Reshaping a minibinder for a Ppx/GppA phosphatase domain

The surface this binder covers is built mostly from helices. It mixes hydrophobic side chains with acidic ones, along with several arginines and two neighbouring histidines. It belongs to a Ppx/GppA phosphatase domain-containing protein from Betaproteobacteria, and the 72-residue minibinder lays its first helix across it.

Target sequence: MPVSLDDERLRRDYATRQAETGAPVTVLQIGAEQTRIASGHGPVPDAVLALDIGTRRTAAAHFRHEPPTADELENAIMTVEDALAPARARIVAGSALFCSDAMVRELAQLAGLPDRPAVSLSREAIERLFDRLGRVALGRPAALEGLPARNDLATTLLILREFSHHMDFAAVRI

Starting binder: MLTREERLAEALFAIRLLLFQFRQKIRDIRAEIRYAAEGGDGEEVAALLREMEEEAEKLEAQIREVEEEARQ

Every structure and binding outcome here is a prediction from modelled complexes, not a measurement. Each mutant is made from the template, the best design so far, and compared with it. Edits are always to the binder.

1. Q: Phe13 rests against the target's Arg135, Leu138 and Arg140. What does Phe13Leu do? A: The mutant scores below the template. Leucine still reaches Leu138 and Arg140 but misses Arg135, and contacts shift further along the helix. A broad ring probably covers this patch better.

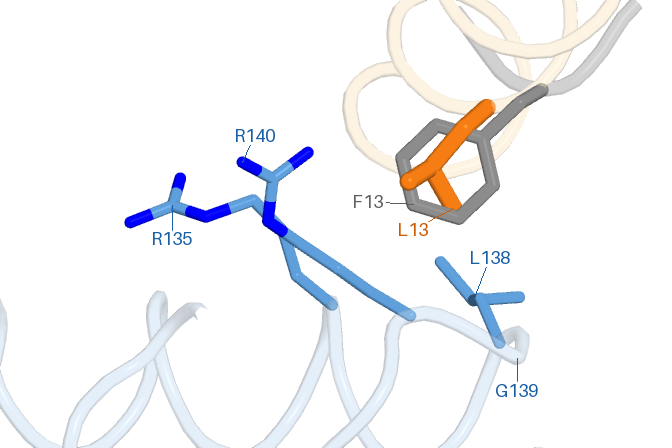
Phe13Leu, with the old side chain in gray, the new one in orange, and target Arg135, Leu138 and Arg140 in blue. Here and below, any dashes link polar atoms that lie close in one sampled model; the description keeps to bonds found in a majority of the models.

2. Q: Gln21 grazes target Asp131, Gln24 lies against Phe130 and Arg161, and Glu32 makes a salt bridge to Arg88 and a hydrogen bond to His166. How do Gln21Met, Gln24Lys and Glu32Met fare together? A: This mutant is predicted to bind worse. Met21 touches Asp131, while Met32 has no lasting contact. Lys24 pairs with target Glu127 and Asp131 but sits near the positive Arg161. That repulsion, or the loss of Glu32's bonds, may outweigh the gains.

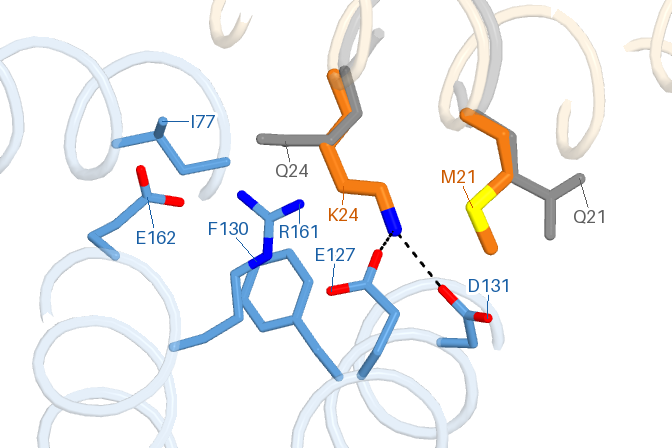
Gln24Lys and Gln21Met, with target Glu127, Phe130, Asp131 and Arg161.

3. Q: Phe13 covers the target's Leu138 patch, Gln21 is beside Asp131, and Gln24 meets Phe130 and Arg161. What about Phe13Asp, Gln21His and Gln24Trp? A: A far weaker binder is expected. The complex cannot be modelled reliably, so the new contacts are unknown and no one edit can be blamed.

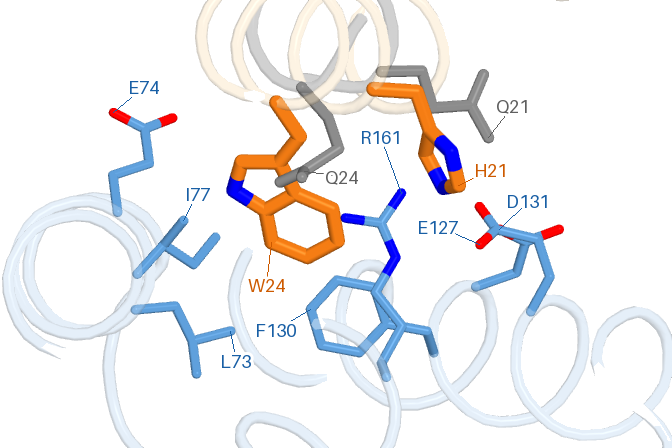
Gln24Trp and Gln21His, with target Ile77, Phe130, Asp131 and Arg161.

4. Q: Leu17 leans on target Arg135 and Leu138. What happens with Leu17Gly? A: It scores below the template. Glycine keeps only a faint contact with Leu138. Lost hydrophobic packing is the likely cause, and glycine may also loosen the helix.

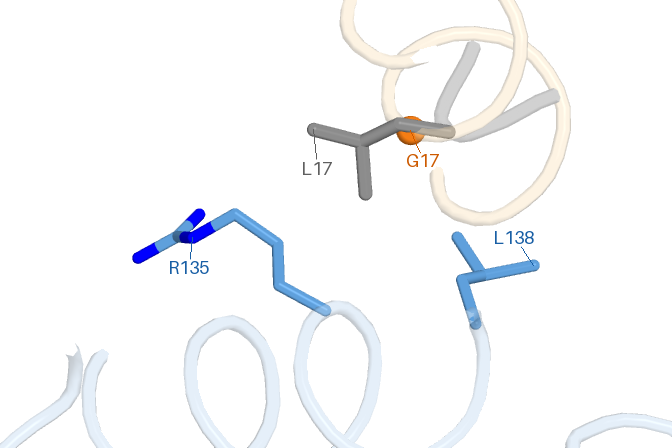
Leu17Gly beside target Arg135 and Leu138.

5. Q: Phe20 sits among target Ala70, Leu73, Glu74, Gly134 and Leu138. How does Phe20Ala compare? A: The mutant is predicted to bind worse. Alanine just brushes Leu138, and binder Arg27, Ala31 and Glu32 also lose contacts. A methyl group seems too small to span the target helices as the ring does.

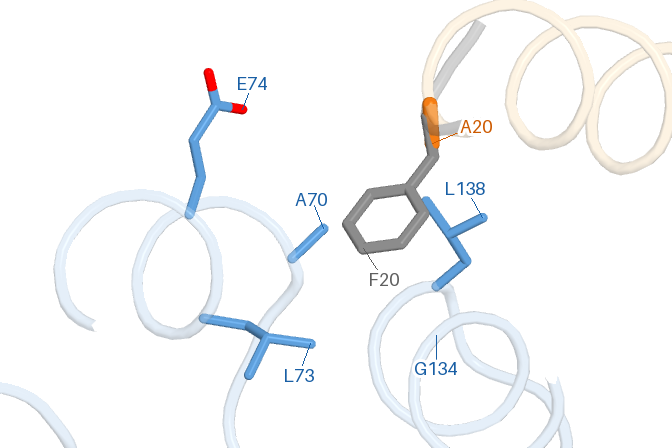
Phe20Ala among target Ala70, Leu73, Glu74, Gly134 and Leu138.

6. Q: Phe20 lies between target Leu73 and Leu138, while Arg27 and Arg34 form salt bridges to Glu74 and Asp82. What comes of Phe20Asn, Arg27Tyr and Arg34Gln? A: Together they score far below the template, and no dependable binding pose emerges. Removing a hydrophobic anchor and both charge pairs plausibly costs too much, though their shares cannot be separated.

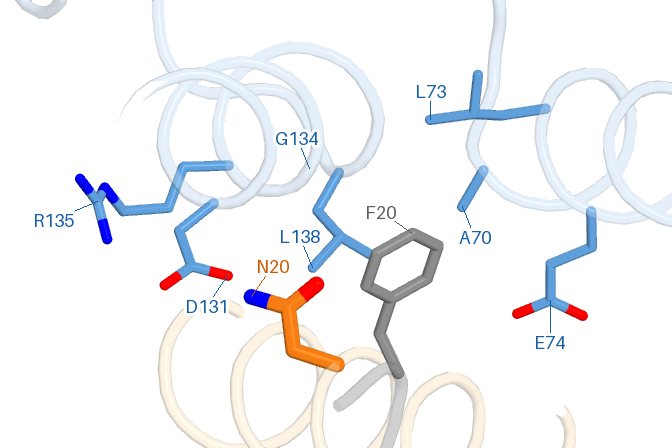
Phe20Asn laid onto the earlier design's pose, with target Leu73, Glu74, Gly134 and Leu138.

7. Q: Glu67, on the binder's second helix, has no lasting contact with the target. What does Glu67Ile do? A: The mutant is expected to be a stronger binder and becomes the template. Ile67 also stays off the target. Elsewhere, binder Arg16 now touches Leu138 and hydrogen-bonds to its backbone, Phe20 trades Leu138 for Phe130, and Gln24 and Arg27 lose some packing. Any effect appears indirect, and the contacts do not clearly explain it.

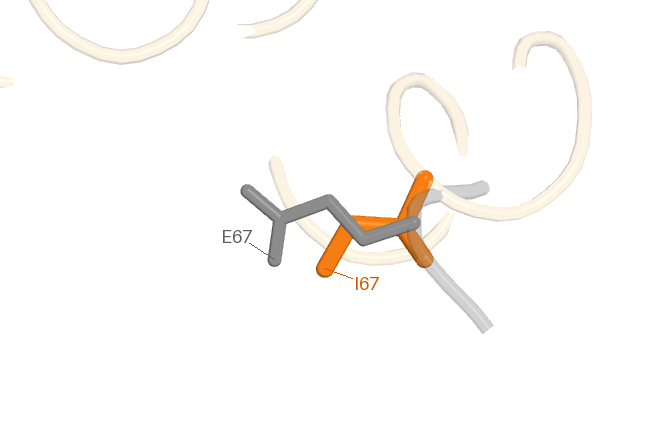
Glu67Ile, with the old binder laid onto the new pose and no target residue close enough to draw.

8. Q: Asp28 pairs with target Arg161 and touches His165, close to the acidic Glu127 and Glu162. How does Asp28Glu fare? A: It scores about level with the template, so Asp28 stays. Glutamate keeps both the salt bridge and the His165 contact, suggesting that either length of acid fits.

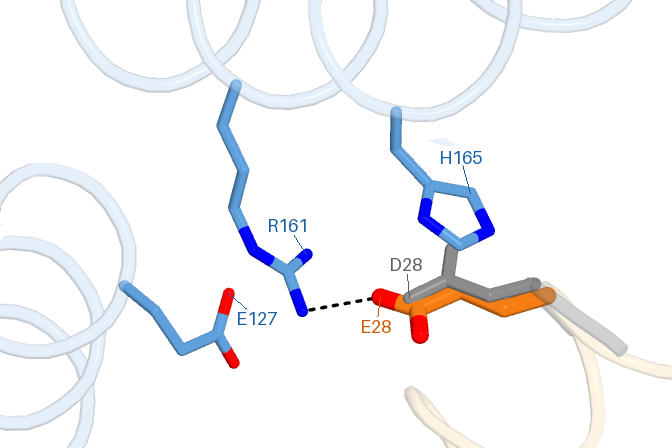
Asp28Glu with target Glu127, Arg161 and His165.

9. Q: In the current template, Gln21 hydrogen-bonds to target Asp131. What happens with Gln21Arg? A: This mutant is predicted to bind better, and the edit is carried forward. Arg21 forms a salt bridge with Asp131, which apparently outweighs having the target's positive Arg135 nearby.

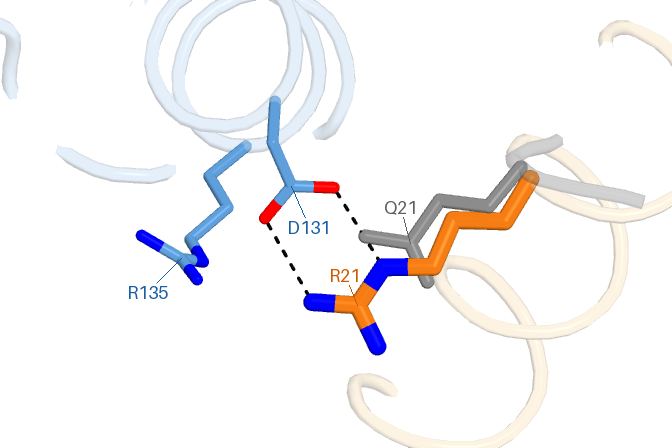
Gln21Arg with target Asp131 and Arg135.

10. Q: Phe13 covers the target's Leu138 patch, Asp28 meets Arg161 and His165, and Glu32 now has no regular partner. What about Phe13Tyr, Asp28Glu and Glu32Phe? A: The combination scores far below the template, and its placement on the target is uncertain. Asp28Glu alone is neutral on the previous template, so suspicion falls on the other two edits, without singling out either.

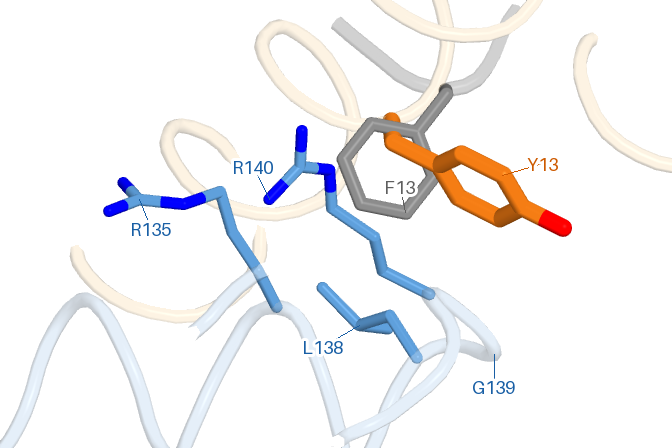
Phe13Tyr with target Arg135, Leu138 and Arg140.

11. Q: The Phe13 ring still contacts target Arg135, Leu138 and Arg140. How does Phe13Gly compare? A: It is expected to be a much weaker binder. Gly13 holds none of those contacts, although binder Arg21 gains some packing against Asp131. The uncovered patch probably explains the drop, perhaps with added helix flexibility.

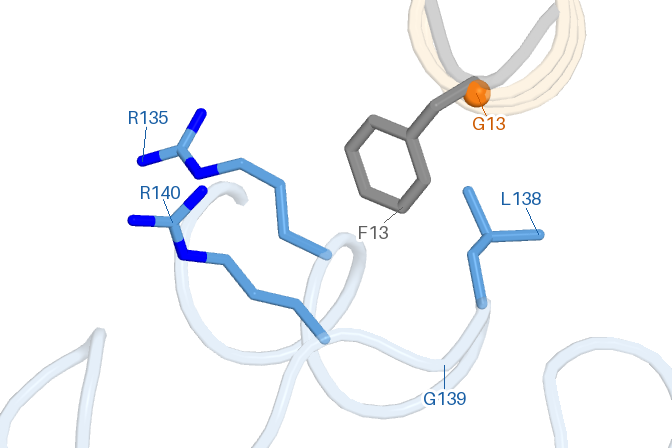
Phe13Gly with target Arg135, Leu138 and Arg140.

12. Q: Phe13 and Leu17 share target Arg135 and Leu138, and Asp28 pairs with Arg161. What do Phe13Gln, Leu17Phe and Asp28Asn do together? A: The mutant is predicted to bind far worse. Gln13 hardly reaches Leu138, while Phe17 spreads over Asp131, Gly134, Arg135 and Leu138. Asn28 hydrogen-bonds to target His165 but has no salt bridge. The contacts lost at positions 13 and 28 are plausible causes, though this mutant cannot separate the edits.

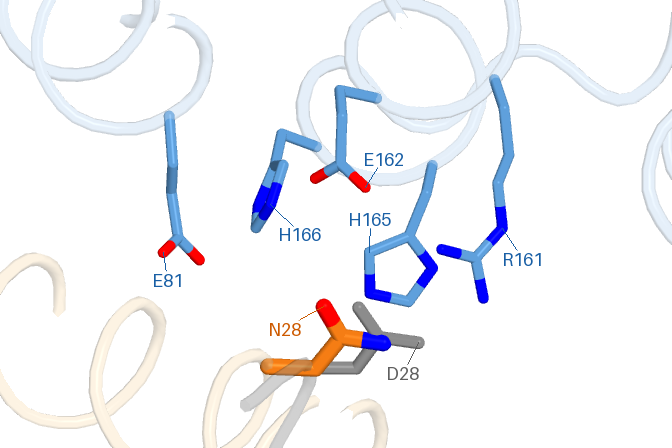
Asp28Asn with target Arg161, Glu162, His165 and His166.

13. Q: With Ile67 and Arg21 in place, Phe13 lies on target Arg135, Leu138 and Arg140. What does Phe13Leu do in this background? A: Again it scores below the template. This time leucine touches the same residues as the ring, while binder Phe20 and Gln24 lose some packing. Reaching the same neighbours apparently does not mean fitting them equally well.

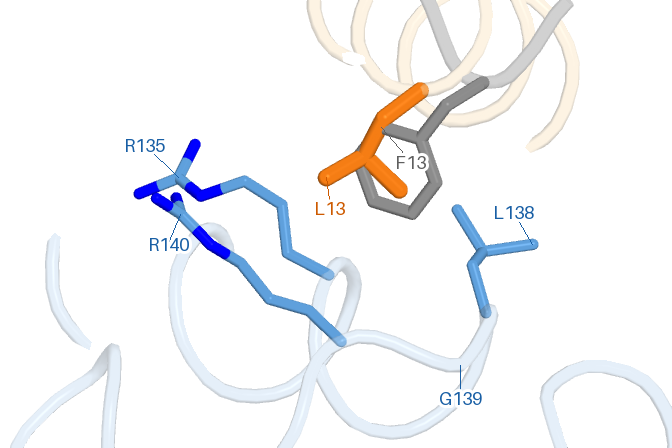
Phe13Leu with target Arg135, Leu138, Gly139 and Arg140.

14. Q: Leu17 rests on target Arg135 and Leu138. How does Leu17Phe fare alone? A: It scores above the template and is kept. Phe17 retains both contacts and adds Asp131 and Gly134, and binder Arg21 no longer sits close to Arg135. The ring probably fills space beside the target's glycine, which has no side chain. The other edits in mutant 12 seem to mask this benefit.

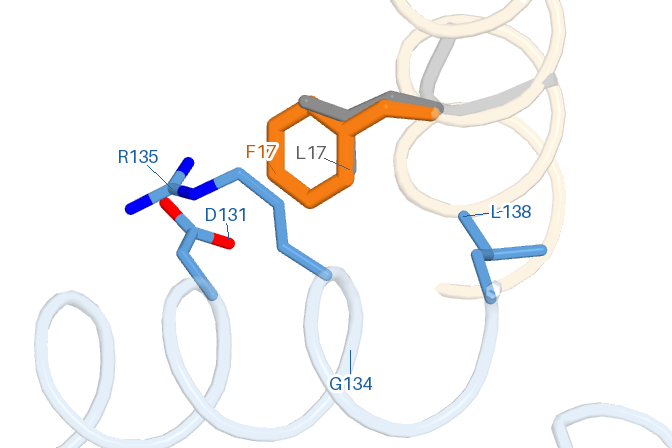
Leu17Phe with target Asp131, Gly134, Arg135 and Leu138.

15. Q: Leu8, early in the first helix, makes no sustained contact with the target. What happens with Leu8Asn? A: Predicted binding is essentially unchanged, and Leu8 stays. Asn8 does not engage the target either, which likely explains the indifference.

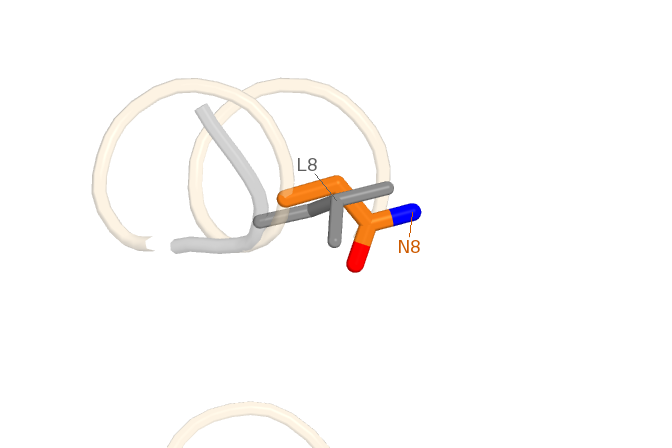
Leu8Asn, with no target residue close enough to draw.

16. Q: Asp28 forms its salt bridge with target Arg161 and touches His165, near Glu162. What does Asp28Thr do? A: A far weaker binder is expected. Threonine only skims Glu81 and His165, the salt bridge disappears, and binder Tyr35 loses a hydrogen bond to His166. Since glutamate is tolerated here, the missing negative charge is the likeliest cause.

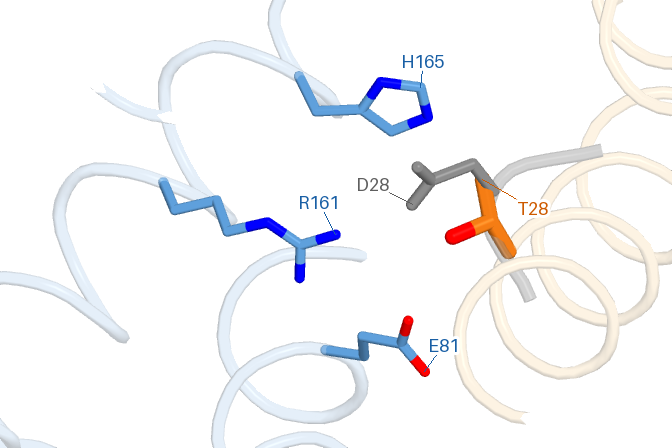
Asp28Thr with target Glu81, Arg161 and His165.

17. Q: Gln24 hydrogen-bonds to target Glu74 and touches Phe130, while Met52 and Ala56 in the second helix have no lasting target contacts. What comes of Gln24Ile, Met52Leu and Ala56Pro? A: The mutant is predicted to bind better, and all three edits are kept. Ile24 settles against target Ile77 and Phe130, while Leu52 and Pro56 stay off the interface. The hydrophobic match at position 24 may help, but no edit is tested alone, and proline usually disturbs a helix.

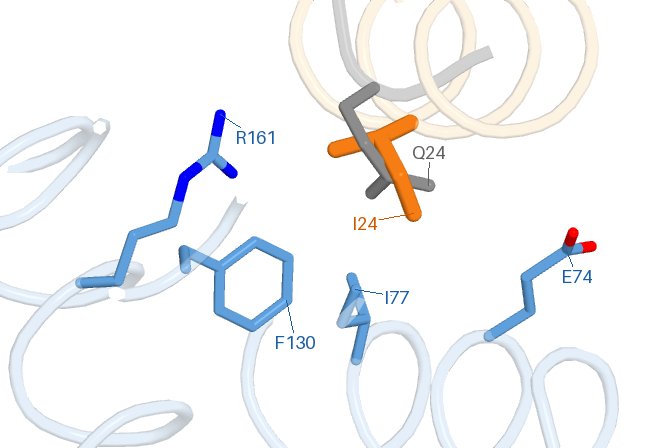
Gln24Ile with target Glu74, Ile77, Phe130 and Arg161.

That last mutant is the best design overall. It carries Leu17Phe, Gln21Arg, Gln24Ile, Met52Leu, Ala56Pro and Glu67Ile, scores far above the starting binder, and has a confidently modelled interface.

Final binder: MLTREERLAEALFAIRFLLFRFRIKIRDIRAEIRYAAEGGDGEEVAALLRELEEEPEKLEAQIREVIEEARQ

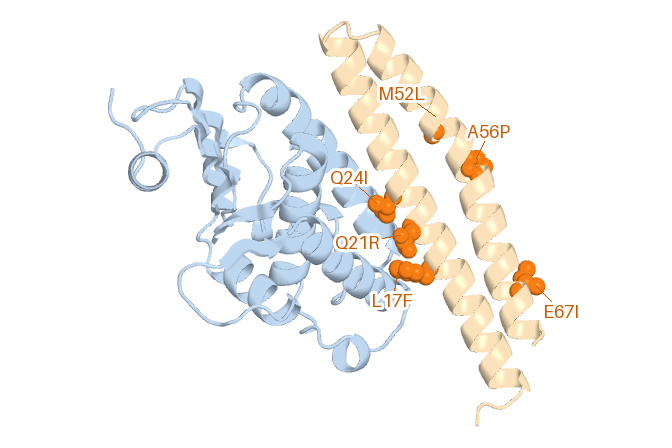
The final complex, with the target in pale blue, the binder in pale orange, and side chains that differ from the start as orange spheres.

So what does this target want? The predictions favor a row of phenylalanines along one face of the binder's first helix. Phe13 covers target Arg135, Leu138 and Arg140, Phe17 extends that cover toward Asp131, and Phe20 spans the gap from Leu73 to Gly134. Ile24 continues the hydrophobic strip onto Ile77 and Phe130, though its support comes only from a combined mutant.

Around that strip, the predictions favor matched charges. Binder position 28 calls for an acid, aspartate or glutamate, facing target Arg161. Arginine at 21 scores above glutamine, although its salt bridge to Asp131 is not evident in the final model. There, binder Arg23 and Arg27 pair with target Glu74, Arg34 pairs with Asp82, and Tyr35 rests on Arg88, but none of these is tested alone.

The edits to avoid, by these predictions, are those that shrink the side chains at 13, 17 or 20, or remove the charge at 28.